Learning a nanobody interface on a bacterial glyoxalase-family protein

The target, a bacterial glyoxalase/bleomycin resistance protein/dioxygenase: MGWMDLTVKDAESVRDFYKDVVGWSATGLDMGGYEDFVMMPPGGGDTPAGGICHARGKNADVPPGWMIYITVADLEQSLERVTAMGGKLRGTIRGSATTGRFCFIEDPSGTVCGLYQSGSD

The starting nanobody: QVQLQESGGGLVQAGGSLRLSCAASGSISSNSAMGWYRQAPGKQREFVAISYFGRFDYAGSVKGRFTISRDNAKNTVYLQMNSLEPEDTAVYYCNVFTGGRHYWGQGTQVTVSA

Modelled complex:
Amino acid sequence: MGWMDLTVKDAESVRDFYKDVVGWSATGLDMGGYEDFVMMPPGGGDTPAGGICHARGKNADVPPGWMIYITVADLEQSLERVTAMGGKLRGTIRGSATTGRFCFIEDPSGTVCGLYQSGSD
Amino acid sequence: QVQLQESGGGLVQAGGSLRLSCAASGSISSNSAMGWYRQAPGKQREFVAISYFGRFDYAGSVKGRFTISRDNAKNTVYLQMNSLEPEDTAVYYCNVFTGGRHYWGQGTQVTVSA
């Protein structure tokens, strides 16, 4: 399973850009005084295209650009391999064992992506 | 069509704990957004907690006291509420966004006495 999102200062403006340019539709997730947006592709279907989120609070430091999140079985084991293979952790591990944990990494080329481990009860 | 059933509300003394559950009747994907909101009498519904795709956040007033969790195998989201205060008194609603749609539960009453 993968996810992608875009974290920007003005998520409403960017939501409207992608609605017009690619024909996505949007629905809000209430974040307490503002909304982040789940974007749905044209032509129906149940799978979201991705998220458009505000760079606020915990998300203020999310790297720019469309961020993909790659699911891994064991986040700590993957991070050991990241270091061994010439990458590095950017920032800290976020989330919790119950909701899922994620972090951002930089690969040897300097490209940033997210790693995600699903939560458990 | 997804139906949501909240449970676990009740009357509790200040300082106590409650665990709310929200069971979904349909199939929901692991990338569904799940959240808790509350509404006190005469107030607007307010955000409490949300979990989507490994992200989560809490309203400032509940951070450190409340924990959202989910069990995808049971299609269930939970809200563990500790150190409850009288100002936490409200009807608590579950919201699930899945299949391109928002679904709301009917709500469960939480009452915290002094």

The site lies largely on the target's strands. It includes a hydrophobic stretch around L29, M31 and V38, the aromatics W3, Y69, F102 and Y116, and the acidic D5, D30 and D36. The binder approaches with its CDR loops and some framework residues. Numbering is sequential along each chain, not an antibody scheme.

All structures and binding outcomes here come from computer prediction, not measurement. Each variant is built on and compared with the working design, the best so far.

1. Binder G54, in CDR2, only grazes target T99, G100, F102 and Y116. What does G54P do? The predicted effect is positive, and this becomes the working design. The proline rests against target W3, Y69 and F102, while binder R55 gains a hydrogen bond to target N59. The ring probably fills space beside the aromatics and may stiffen the loop.

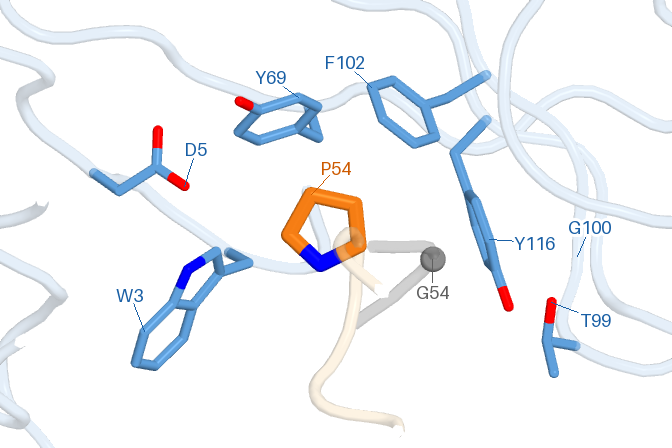
G54P near target W3, Y69 and F102, with the old side chain gray, the new one orange and target residues blue. Throughout, dashed lines are the polar contacts of just the one model drawn; the text goes by what most predictions agree on, which may be fewer bonds.

2. Binder F53, next door, lies against target W3, Y69 and Y116. Does a hydroxyl, through F53Y, make a difference? Predicted binding is about the same, so F53 stays. Tyrosine keeps those partners, reaches target G2 and hydrogen-bonds to target T71. That bond may only repay the cost of taking the hydroxyl out of water.

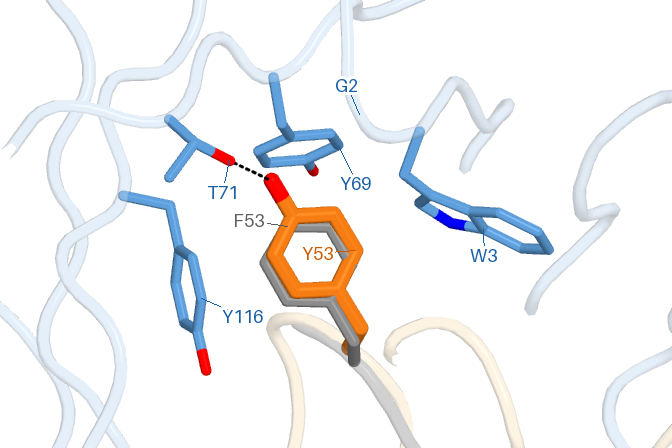
F53Y with target G2, W3, Y69, T71 and Y116.

3. In CDR3, binder G100 brushes target T27 and M40. How does G100T fare? It is predicted to bind worse and is dropped. The complex cannot be modelled reliably, so contacts offer no explanation. A branched side chain may crowd the spot or restrict a backbone that needs glycine's freedom.

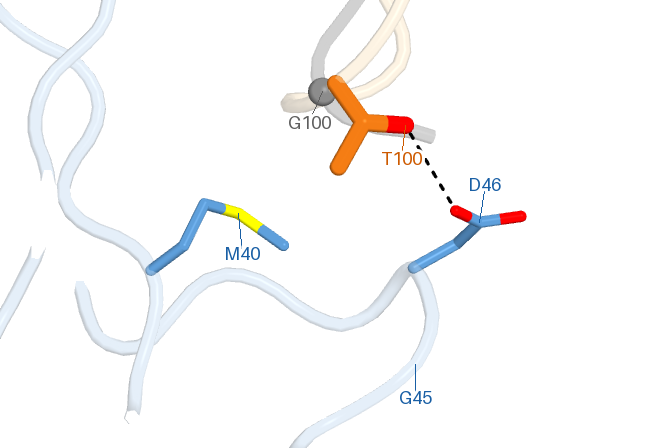
G100T with target M40, G45 and D46.

4. Binder I50, in CDR2, contacts target L29 and M31. What happens when I50V is paired with G100H, at the glycine near target T27 and M40? The pair is expected to reduce affinity sharply and is discarded. No dependable binding arrangement emerges. A shorter hydrophobic side chain, the loss of glycine, or both could be responsible.

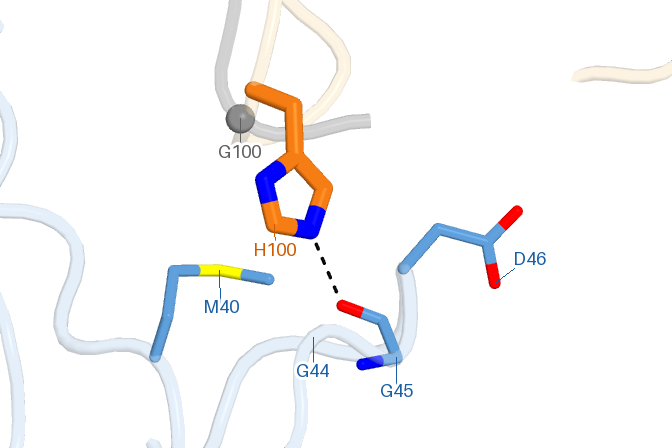
G100H with target M40, G44, G45 and D46.

5. Binder Y52, also in CDR2, sits against target W3, L29 and V38. Can asparagine do that job in Y52N? The predicted effect is strongly negative, and tyrosine stays. The binder's placement becomes uncertain, but a small polar amide seems a poor substitute for a broad ring on this hydrophobic patch.

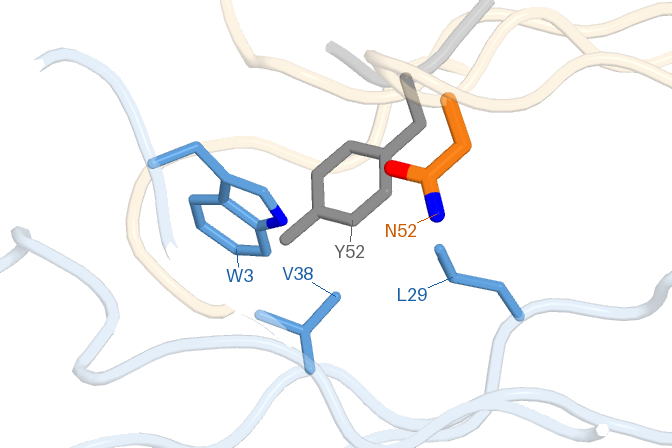
Y52N with target W3, L29 and V38.

6. What if F53T removes the binder ring that meets target W3, Y69 and Y116? Predicted affinity hardly moves, and the working design stands. Threonine retains only target Y116, which binder P54 now touches too. The neighbor may compensate, though the contacts do not fully explain this tolerance.

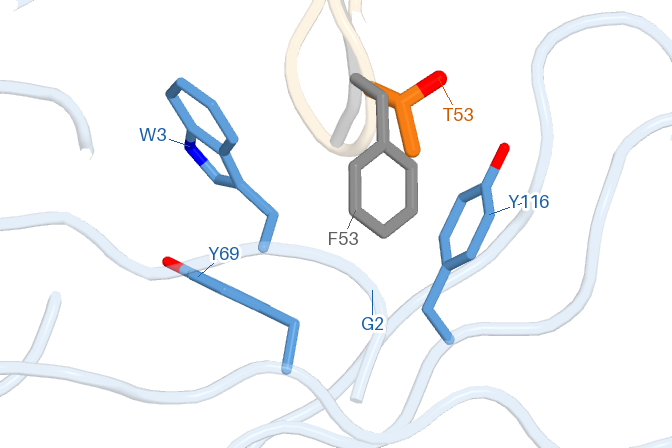
F53T with target G2, W3, Y69 and Y116.

7. Binder P54 contacts target W3, Y69 and F102, while binder H102, in CDR3, touches target L29 and hydrogen-bonds to the backbone of target G28. What comes of P54I with H102F? This variant is predicted to bind far better and becomes the working design. Binder I54 keeps target Y69 and F102, and the new phenylalanine trades the hydrogen bond for a place against target T27 and L29. Binder Y37 also shifts its hydrogen bond from the backbone of target D30 to the side chain. Better nonpolar burial is plausible, but neither replacement can be credited alone.

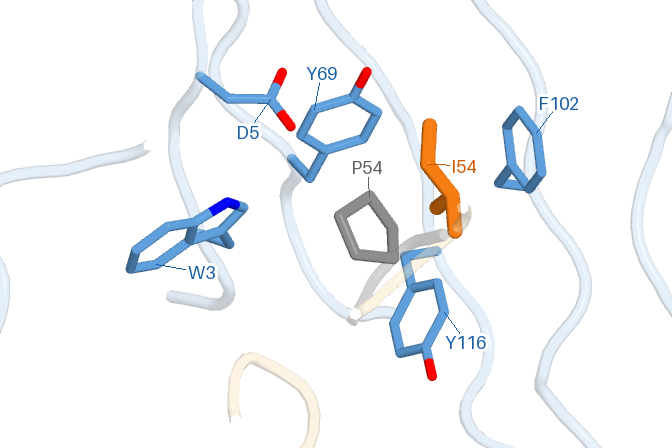
P54I with target W3, Y69, F102 and Y116.

8. Binder F56, in CDR2, leans on target K58. How does F56Y compare? The predicted effect is neutral, so F56 remains. Tyrosine makes the same contact, and its hydroxyl appears to find no partner on the target.

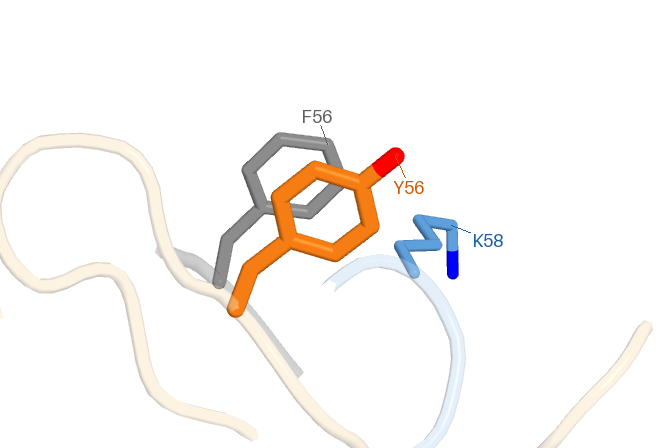
F56Y with target K58.

9. Binder F53 meets target W3, Y69 and Y116, and binder I54 meets target Y69 and F102. What follows from F53W with I54M? The pair is expected to reduce affinity and is set aside. Both keep their partners, tryptophan adding target G2 and methionine adding target Y116, but binder framework R70 loses target T99. The added reach may nudge the binder out of position, though either replacement could be the cause.

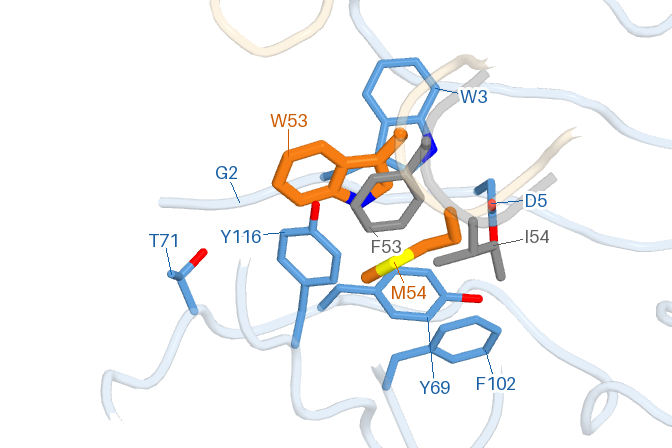
F53W and I54M with target G2, W3, Y69, F102 and Y116.

10. Binder D57, in CDR2, touches target M31 and hydrogen-bonds to target Y34. How does the site respond to D57Y? Binding is predicted to be much worse, and the variant is dropped. Tyrosine lies against both residues and hydrogen-bonds to target N59 instead. Binder D71 also moves close to target D121, another negative charge. The bulky ring may shift the binder into a less comfortable fit.

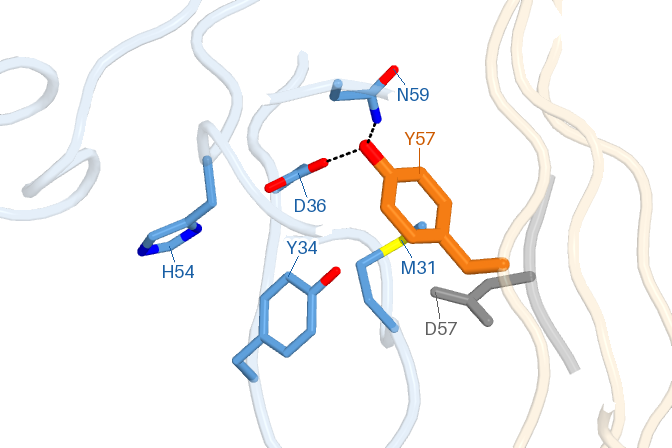
D57Y with target M31, Y34 and N59.

11. Can leucine, through F53L, stand in for the binder ring beside target W3, Y69 and Y116? The predicted effect is negative, so F53 is kept. Leucine holds only target W3, and binder R70 loses target T99, although binder R19 gains a salt bridge to target D121. Since threonine is tolerated in an earlier design, ring loss alone is an incomplete explanation. Shape or the changed neighbor at 54 may matter.

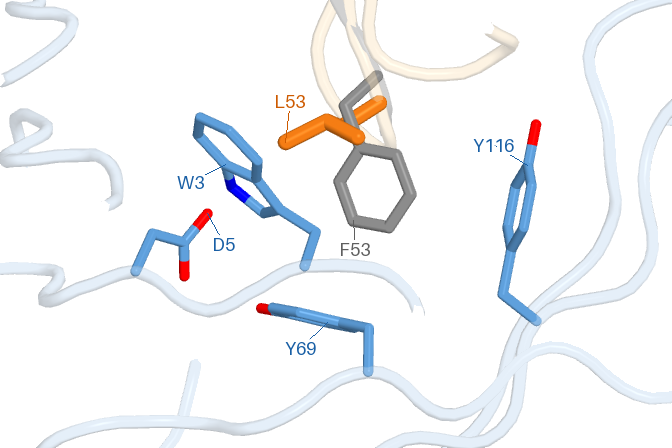
F53L with target W3, Y69 and Y116.

12. Binder N31, in CDR1, touches target W3, and binder F102 covers target T27 and L29. What do N31Q and F102L do together? They are predicted to bind worse and are not kept. Glutamine still reaches target W3, but leucine makes no lasting contact, and binder Y37 loses its hydrogen bond to target D30. The missing ring is a likely contributor, although the pairing prevents a firm assignment.

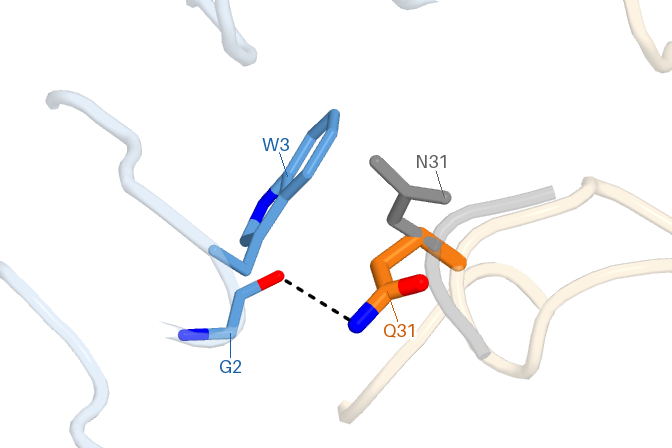
N31Q with target G2 and W3.

13. Binder I50 now rests on target M31. What is the effect of I50H? It is expected to reduce affinity greatly, and isoleucine stays. Histidine only skims target L29 and D30, and the hydrogen bond from binder Y37 to target D30 disappears. A flat, polar ring probably fits poorly where a branched hydrocarbon meets methionine.

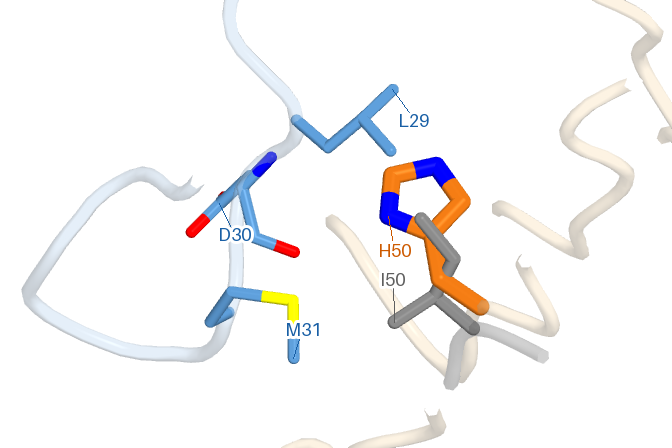
I50H with target L29, D30 and M31.

14. Binder R55, in CDR2, forms a salt bridge with target D5, hydrogen-bonds to target T7 and touches target C53 and N59. How does R55G fare alongside I50N, at the contact with target M31? The predicted effect is severely negative, and both are discarded. No trustworthy complex is obtained. Losing a charge pair and a hydrophobic contact could each hurt, but their shares are unknown.

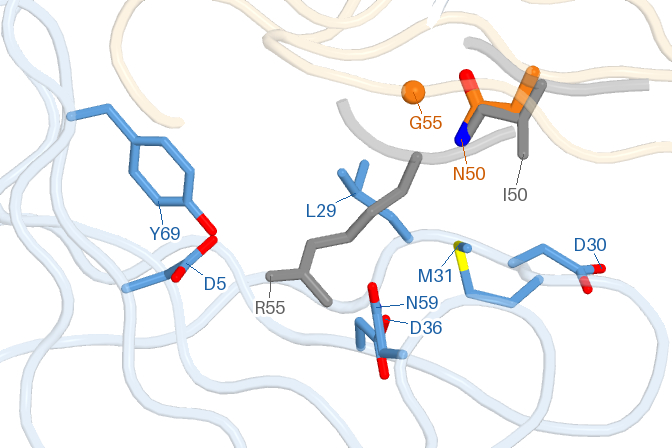
R55G and I50N with target D5, L29, M31 and N59.

15. Binder Y52 currently contacts target L29 and V38. What does Y52W bring? It is expected to enhance affinity and joins the working design. Tryptophan keeps both partners and extends to target W3, D36, G51 and C53. Together with the asparagine result, this suggests that the patch rewards a broad aromatic surface.

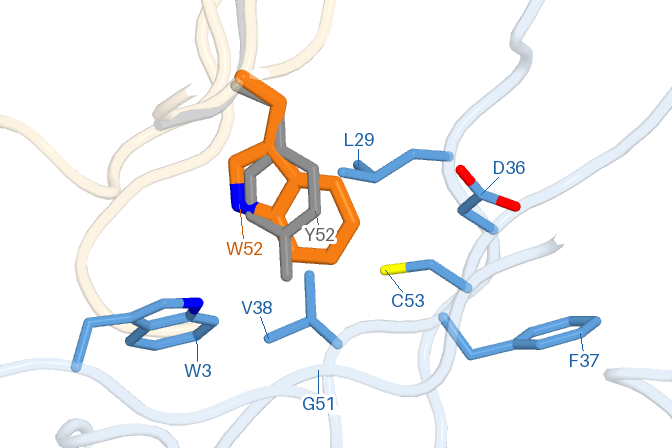
Y52W with target W3, L29, D36, V38, G51 and C53.

16. Binder F53 still meets target W3, Y69 and Y116, and binder R55 engages target D5, T7, C53 and N59. What results from F53L with R55Q? The variant is predicted to bind far worse and is dropped. Leucine retains only target W3, glutamine only target C53, and binder R70 loses its backbone hydrogen bonds to target T98 and T99. The predicted loss exceeds that of F53L alone in an earlier design, suggesting that the salt bridge matters.

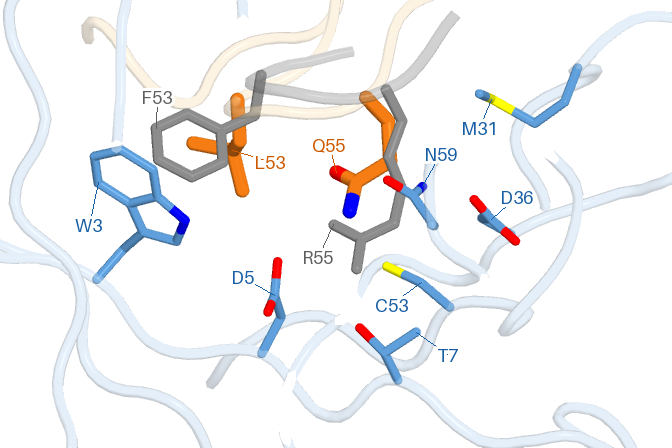
R55Q and F53L with target W3, D5, T7, C53 and N59.

17. In CDR1, binder S30 is just within reach of target Y116. Does S30I change anything? Predicted binding is essentially level, so serine stays. Isoleucine settles against target Y116, but this peripheral contact seems to add little by itself.

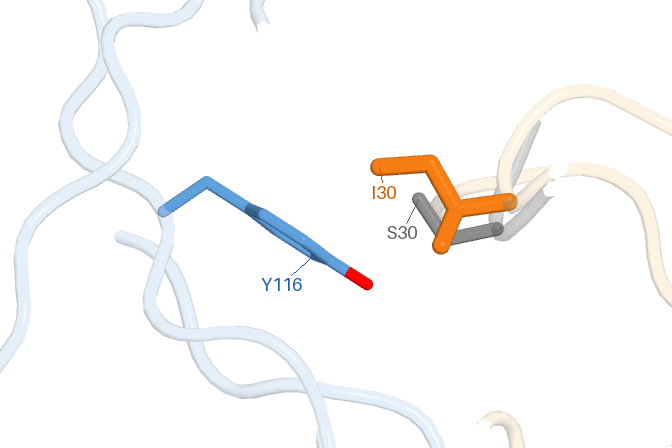
S30I with target Y116.

18. Binder G99, in CDR3, grazes target D46. What about G99K, which brings a positive charge? No clear change in affinity is predicted, and the working design stands. Lysine touches the aspartate without forming a salt bridge, perhaps because water competes for both charges.

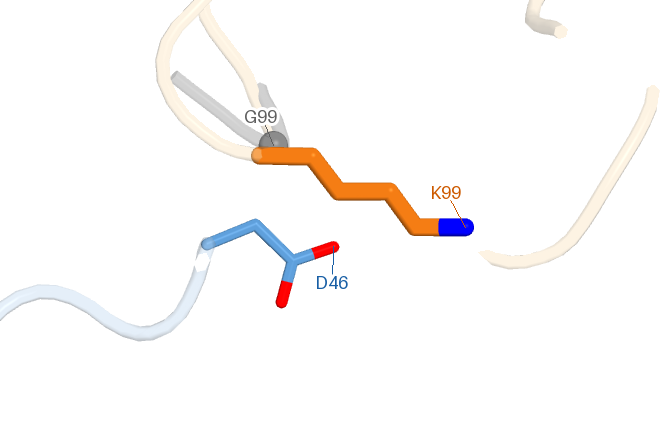
G99K with target D46.

19. Binder S30 lightly touches target Y116, while binder D57 contacts target M31 and hydrogen-bonds to target Y34. How do S30I and D57G fare together? The predicted effect is positive, and both enter the working design. Isoleucine meets target G2 and Y116, and glycine only brushes target M31. Binder I50 regains target L29, while binder F56 leaves target K58. Because S30I alone is neutral, the gain probably depends on D57G, alone or in combination. Removing that side chain may let CDR2 settle, consistent with tyrosine's poor showing there.

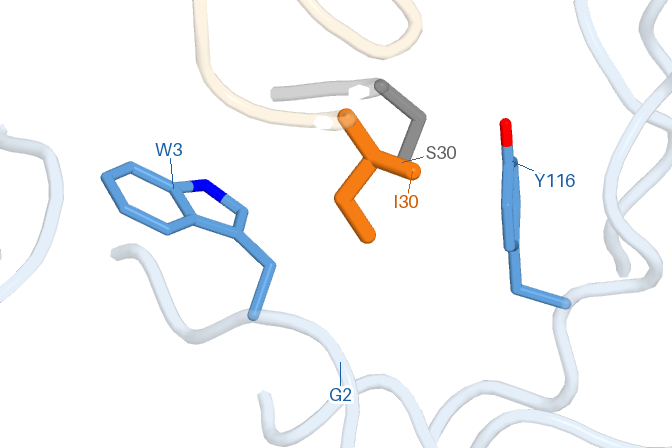
S30I with target G2, W3 and Y116.

The best design overall carries S30I, Y52W, G54I, D57G and H102F. It has a confidently modelled interface and is predicted to bind far better than the starting nanobody.

Its sequence: QVQLQESGGGLVQAGGSLRLSCAASGSISINSAMGWYRQAPGKQREFVAISWFIRFGYAGSVKGRFTISRDNAKNTVYLQMNSLEPEDTAVYYCNVFTGGRFYWGQGTQVTVSA

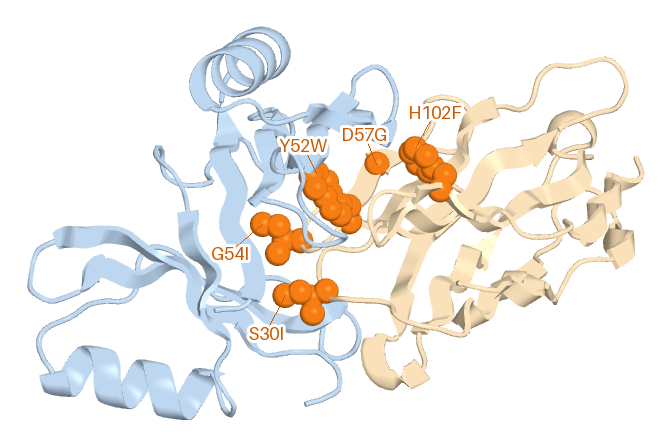
The whole final complex, with the target pale blue, the binder pale orange and side chains that differ from the start as orange spheres.

For this target, the predictions favor hydrophobic coverage around its L29, M31 and V38. On the binder, that means tryptophan at 52, isoleucine at 50 and probably phenylalanine at 102, supported by F47 and F97, which are never varied. Beside the target's aromatics, they favor a compact nonpolar residue at binder 54, with phenylalanine a sound but not unique choice at 53. Arginine at binder 55 appears to supply the charge that target D5 needs.

The predictions also favor glycine at binder 100, and at 57 when paired with I30. They argue against polar residues at binder 50, a small polar one at 52, leucine at 53, a bulky ring at 57 and loss of the charge at 55. Single replacements at binder 30, 56 and 99 bring no clear predicted gain, so an extra contact at the rim is not enough reason to keep a change.